Side-chain choices in a minibinder for a bacterial phosphohistidine phosphatase

How does a small protein hold on to a surface that mixes flexible, positively charged side chains with exposed nonpolar ones? Charged groups need partners to replace the water they lose on binding, while nonpolar groups need a matching shape. This site on a bacterial phosphohistidine phosphatase poses both problems, largely on loops.

Target sequence: MKKLYIIRHAKSSWKDLALSDFDRPLNRRGKSNALFMGELLAQKGIKPDIIVSSPAKRAFETSNTIAKALDYSIQRIVYKMEIYEASVSALFDIIASVDNQDQSLFLIGHNPSLNLLLERLVPSNTIENIVTAGIVELELNISKWRDISPRTTRLVSFEYPKKHLEIYTQVA

Starting binder sequence: SELEKAKEAVEKMTAEEIKEVIEENAEKYGIDLDDFNVDEYETEADLKEDFIELAEGFEGILEELASR

Structure prediction before any mutation:
């Protein structure tokens, strides 16, 4: 039994046009949202065995914020350039390559490929869009990551900052 | 100032009007609509704050808003 957490990077800043898309950081709301979602995961007792992230600045900052909230060493985060502007096929290849000793995977990336990944794994899902800082929890009835398939995938939950607005505004 | 005029204009705009400005300028400025999606905002105040930040980065959008 494996768990896949599909995580979209938090809200990014458009304030500095001199930056490349790759280097665009989180905006203030994105930093706050990433921290809130990391703390939400901690409250739920959810911990990754491995975090795999796009190296783009907005994903890097999201993954580091979540890792710190979960006491996951930021030095253990694995960065894969292939996640940046990924095809859904590239995402499956990355998931398939995860060590089978790792039972829980956090995958931090970008749309549209994350939406497409979810559509491939759970075609019946009602999630139309994984919002920024959104976290989809999938349960995989497999022993090897390479055996990932829709037939063995169950959608467990979809968490996102807006879902928790009253709690979020009280904590911030 | 131009920024102050743009802020006044944005305060009077609806979410749909903001969406139209973003969509009209997306191709020209390379704005990824997945990274700025009006429908992801709980409140109009949050949307307007982030929209003003975006406009600060795009002089053409800022000028358009200030002229409203």

The 68-residue binder meets the target mainly through a long loop and its third helix. Each variant is made from the current lead, the best design up to that point, and every substitution is in the binder. Nothing here is measured experimentally; structures and binding effects alike are computational predictions.

1. Q: Is binding to the target preserved in the D35E/E49Q/G57A variant? A: Preserved and improved, the prediction says. Loop residue 35 keeps its salt bridges to target R24 and R58, trades contacts with R8 and H9 for a hydrogen bond to S12, and no longer sits near the like charge of D21. In helix 3, Q49 gives up salt bridges to target R28 and R29, while A57 rests against W14 and L17, which glycine only grazes. Reduced repulsion or the added methyl group could help, but their effects cannot be separated. All three substitutions carry forward.

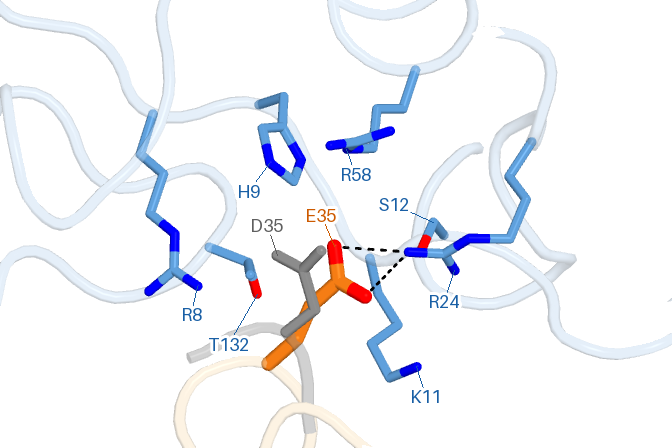
D35E near target R8, S12, R24 and R58, with the old side chain gray, the new one orange and target residues blue. These views use one predicted model apiece and draw its polar contacts as dashes; the description keeps to bonds found in a majority of the models.

2. Q: What effect does E35L have on affinity for the target? A: Predicted affinity decreases sharply. E35 hydrogen-bonds to target S12 and pairs with R24 and R58; with leucine there, the binder cannot be placed reliably. Leucine presumably takes up room in this basic pocket without offsetting its charge. The lead keeps E35.

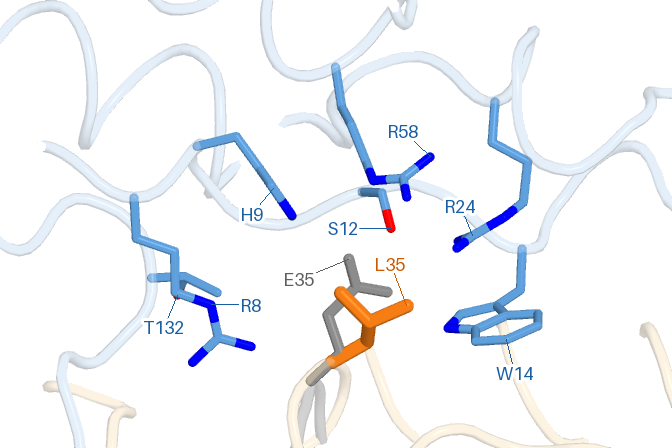
E35L among target R8, H9, S12, R24 and R58.

3. Q: Would the D34H variant bind more weakly than the current lead, or more strongly? A: Far more weakly, by prediction. In the loop, D34 makes a salt bridge and a backbone hydrogen bond to target R8, and also hydrogen-bonds to N129. The variant yields no dependable bound structure, perhaps because histidine, larger and mostly neutral, is a poor partner for arginine. D34 stays.

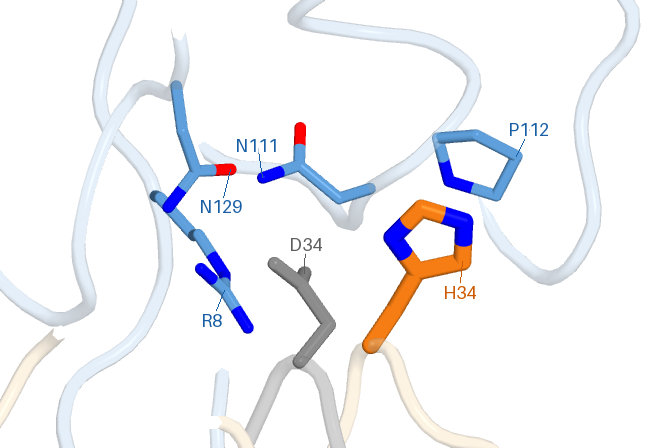
D34H beside target R8, N111, P112 and N129.

4. Q: Does the F36D variant retain less affinity than the current lead? A: No, it is predicted to hold more. The loop phenylalanine simply lies against target K11, whereas aspartate forms a salt bridge with it and a hydrogen bond to W14. Binder E35 also gains a salt bridge to K11, although binder E53 loses a hydrogen bond to the W14 backbone. Giving the lysine polar partners probably explains the gain. F36D joins the lead.

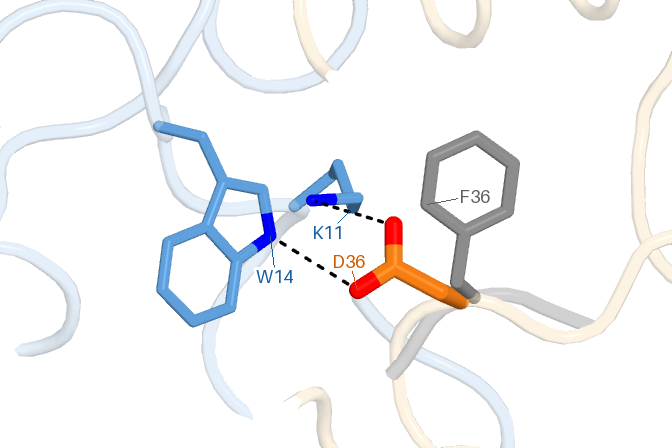
F36D with target K11 and W14.

5. Q: Is binding preserved in the V38S/E42I/Q49E variant? A: No, predicted binding is greatly reduced. Loop residue 42 loses its salt bridge to target R29 and its packing against P161, K162 and Y168, making only a backbone hydrogen bond to K162. Helix residue 49 gains a salt bridge to target R28, and loop residue 38 has no lasting contact either way. The binder also shifts, and its D36 and E40 lose hydrogen bonds, so no single substitution can be blamed. None is kept.

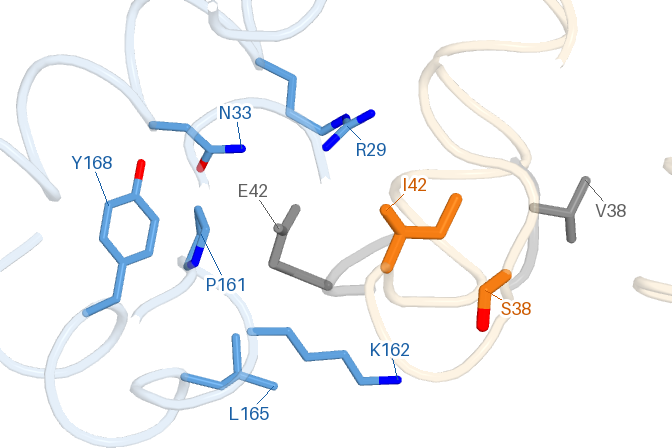
E42I and V38S with target R29, P161, K162, L165 and Y168.

6. Q: How does L33P/D36Y affect affinity for the target? A: Computed affinity increases. Y36 gives up aspartate's salt bridge to target K11 and hydrogen bond to W14, but both packs against K11 and hydrogen-bonds to it. Binder D32 and E35 gain salt bridges to target R8, while E35 lets go of S12. Residue 33 makes no stable contact before or after, though proline may stiffen the loop. Either substitution could be responsible, and both carry forward.

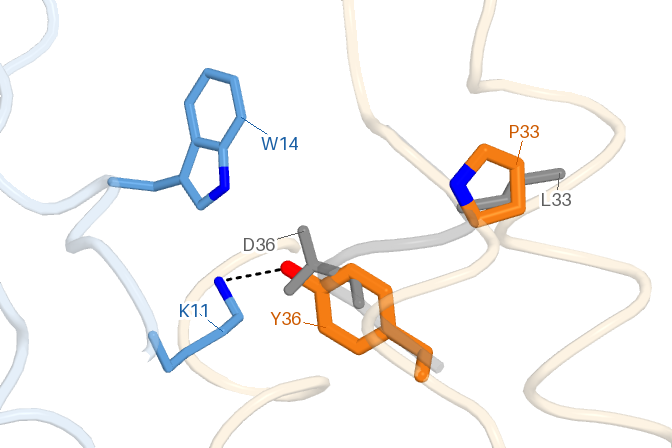
D36Y and L33P with target K11 and W14.

7. Q: Would E35R/D39E/E53K bind more weakly than the current lead, or more strongly? A: Much more weakly, the prediction suggests. In the lead, E35 pairs with target R8 and K11, loop residue D39 makes a backbone hydrogen bond to target K162, and helix residue E53 leans on target K15. No convincing complex emerges for the variant. Reversing charges opposite a basic surface probably causes repulsion, though each substitution's share is unknown. The lead is unchanged.

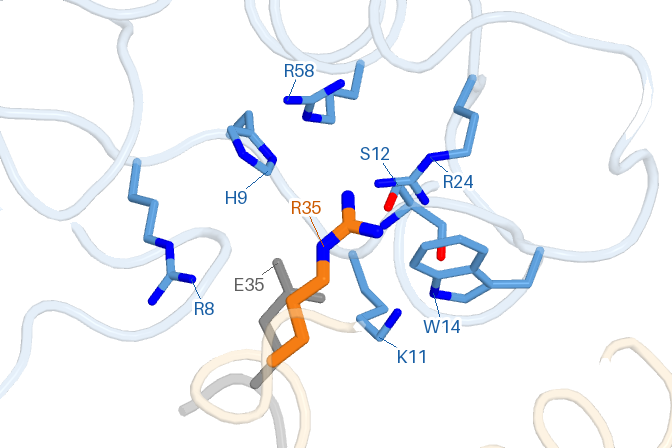
E35R overlaid on the earlier design's pose, near target R8, K11, R24 and R58.

8. Q: Does E35Y/E40Q/D50H retain less affinity than the current lead? A: Yes, it is expected to retain far less. The variant removes the carboxylates of E35, paired with target R8 and K11, loop residue E40, lying against target V131, and helix residue D50, bonded to target N27 and R29. Its placement becomes uncertain, plausibly because so much complementary charge disappears at once. It is set aside.

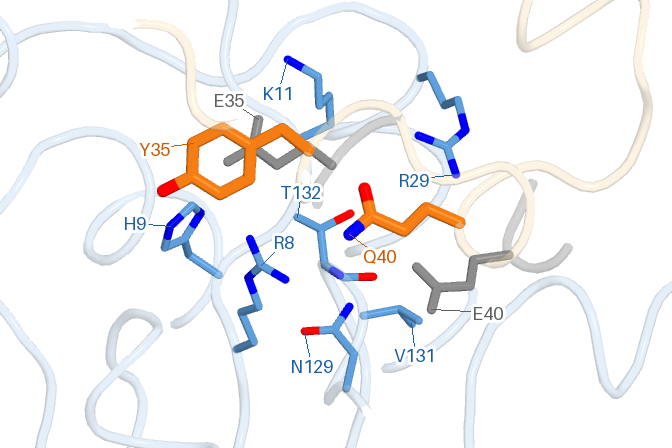
E35Y and E40Q overlaid on the earlier design's pose, with target R8, K11, R29, V131 and T132.

9. Q: Is binding preserved in the I31Y/D46Y variant? A: No, modelled binding is much reduced. Both original residues only skim the target, whereas Y31 in the loop packs against target W14 and Y46 in helix 3 against target R29 and Y168. Some hydrogen bonds appear elsewhere, but binder E35 loses its salt bridge to target R8. These mixed changes do not clearly explain so large a drop, and added contact alone is evidently a poor guide. Neither tyrosine is kept.

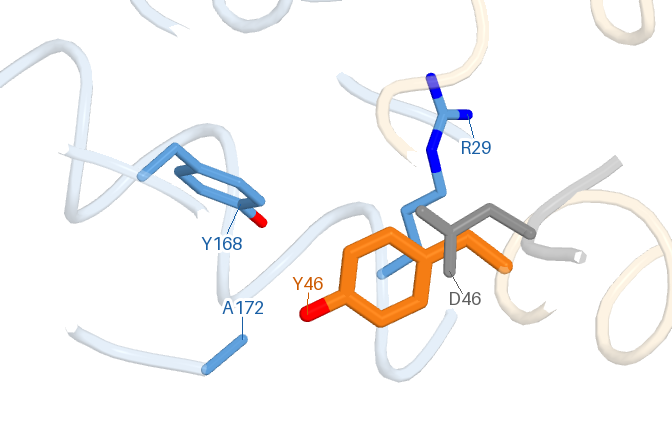
D46Y beside target R29, Y168 and A172.

10. Q: What does E35Q do to affinity for the target? A: Predicted affinity falls steeply. Glutamine still touches target T132 and makes backbone-mediated hydrogen bonds with K11 and S12, but the salt bridges to R8 and K11 vanish. Binder Y36 also loses hold of K11, despite binder E40 pairing with that lysine. Because glutamine nearly matches glutamate in shape, this is the clearest sign that the charge itself matters. E35 remains.

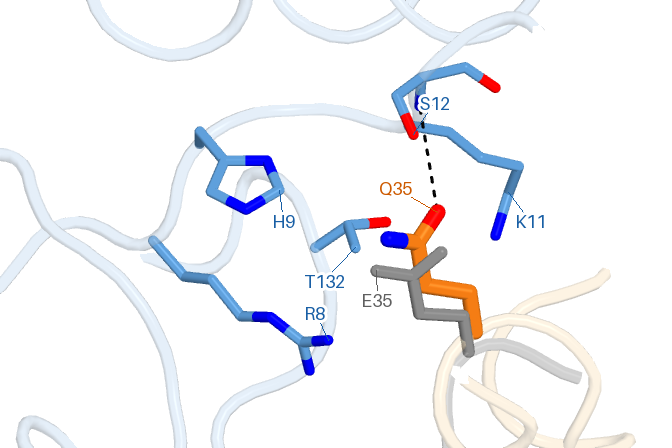
E35Q among target R8, H9, K11, S12 and T132.

11. Q: Would D32E/D50Y bind more weakly than the current lead, or more strongly? A: Far more weakly, as modelled. Loop residue D32 pairs with target R8, and D50 engages target N27 and R29; the variant has no well-defined binding position. D32E keeps its charge but lengthens its reach, while D50Y swaps charge for bulk. The latter is the harsher chemical change, though neither is tested alone. Both aspartates stay.

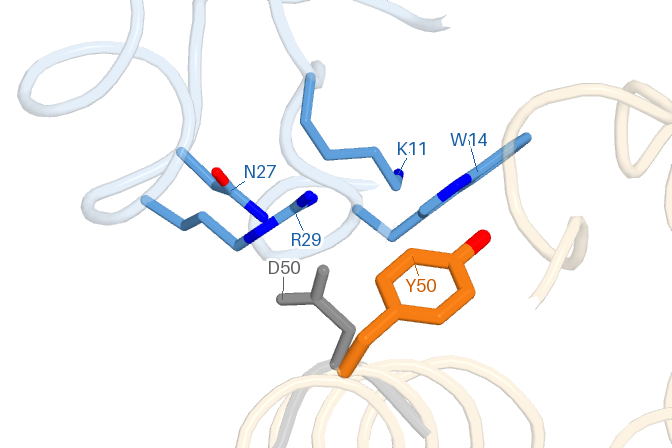
D50Y overlaid on the earlier design's pose, near target K11, W14, N27 and R29.

12. Q: Does F58K retain less affinity than the current lead? A: Yes, far less is predicted. F58, in the loop after helix 3, covers target W14 and L17. With lysine there, no trustworthy complex is found. A charged, flexible chain probably cannot replace an aromatic ring on this nonpolar patch. The lead keeps F58.

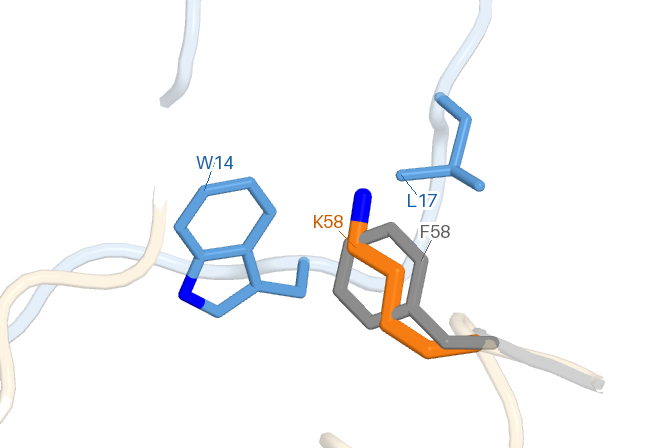
F58K overlaid on the earlier design's pose, beside target W14 and L17.

13. Q: Is binding preserved in the D39I variant? A: No, computed binding is sharply reduced. Residue 39 exchanges its backbone hydrogen bond to target K162 for packing against V131 and Y160. Binder E40 gains hydrogen bonds to target T132, but binder E35 and Y36 lose their polar links to target K11, and binder E42 its salt bridge to target R29. The new packing may draw the loop away from more valuable partners. D39 stays.

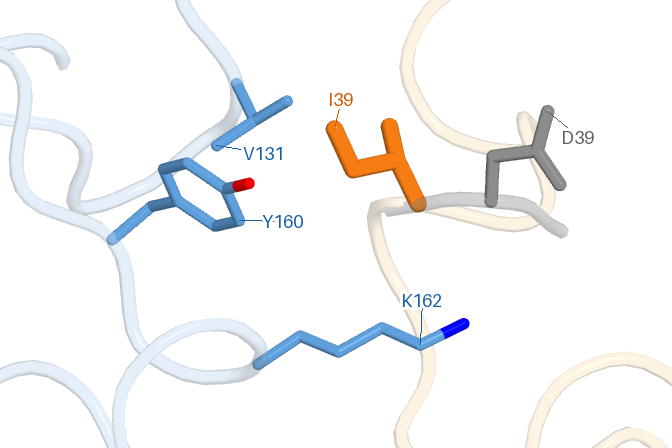
D39I with target V131, Y160 and K162.

14. Q: How does A57V affect affinity for the target? A: Expected affinity decreases greatly. Alanine touches target W14 and L17, whereas valine keeps only L17. Elsewhere, binder E40 replaces D34 as a partner of target R8. Branched valine may fit this spot poorly and is less favorable in a helix, though the contacts only partly account for the size of the loss. A57 remains.

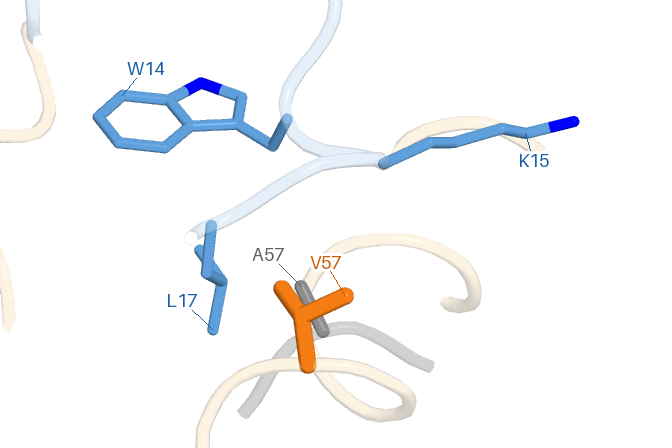
A57V beside target W14, K15 and L17.

15. Q: Would Y29L/T43L/E53L bind more weakly than the current lead, or more strongly? A: Much more weakly, by prediction. Binder Y29 in helix 2 only brushes target W14, loop residue T43 has no persistent contact, and E53 lies against target K15. The variant cannot be positioned with confidence. Losing an acid beside a lysine may contribute, but these modest contacts leave the cause unclear. The lead is unchanged.

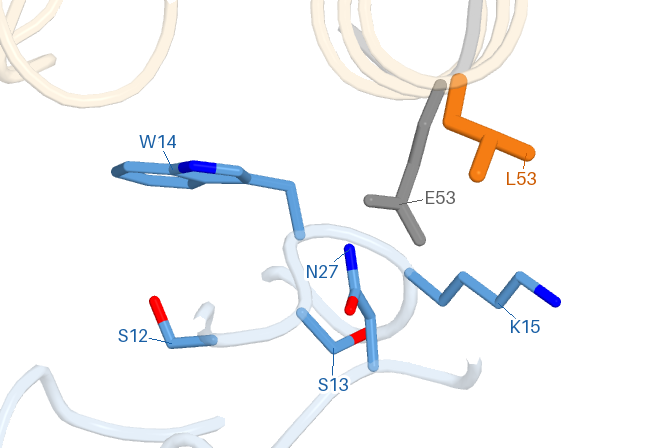
E53L overlaid on the earlier design's pose, near target S13, W14 and K15.

16. Q: Does E42L retain less affinity than the current lead? A: No, it is computed to hold more. Residue 42 gives up its salt bridge to target R29 and contact with P161, and settles against K162, L165 and Y168 on a target helix. Binder E40 gains hydrogen bonds to target R29 and T132, while binder D39 and Y41 lose backbone hydrogen bonds to K162. Leucine seems to suit this largely nonpolar surface. Isoleucine in variant 5 makes no such packing, perhaps owing to its different branching or the different residues around it. E42L is kept.

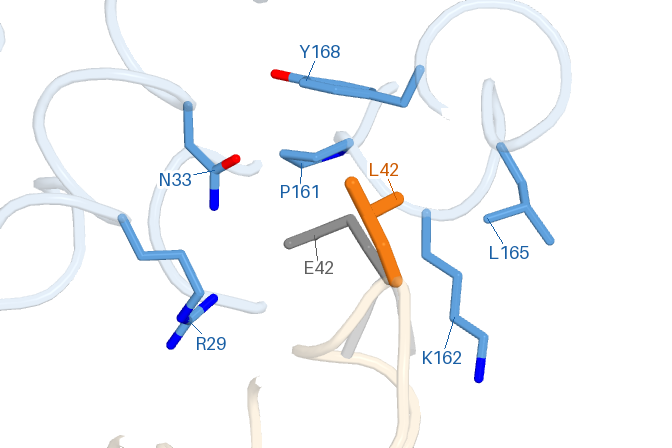
E42L with target R29, P161, K162, L165 and Y168.

The best design overall is variant 16, which differs from the start by L33P/D35E/F36Y/E42L/E49Q/G57A. It is predicted to bind far better than the starting design, and its interface is modelled with confidence.

Final binder sequence: SELEKAKEAVEKMTAEEIKEVIEENAEKYGIDPDEYNVDEYLTEADLKQDFIELAEAFEGILEELASR

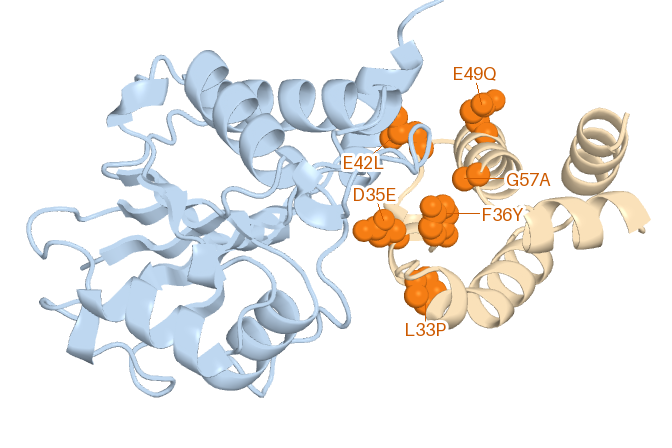
The whole final complex, with the target pale blue, the binder pale orange and side chains that differ from the start as orange spheres.

The predictions favor an acidic loop with nonpolar contacts on either side. Binder position 35 calls most clearly for a carboxylate, here glutamate facing target R8 and K11. Aspartates at 34 and 39 are also worth keeping, while support for D32 near target R8 and D50 near target R29 comes from contacts and combined substitutions. Position 36 appears to prefer a side chain able to make a polar bond with target K11, such as aspartate or tyrosine.

On the flanks, the predictions favor leucine at 42 against target K162, L165 and Y168, and a small alanine at 57 with phenylalanine at 58 over the target's W14 and L17 patch. They disfavor neutralizing or reversing the central charge, placing lysine at 58 or valine at 57, and adding bulky side chains that gain packing at the expense of the loop's salt bridges.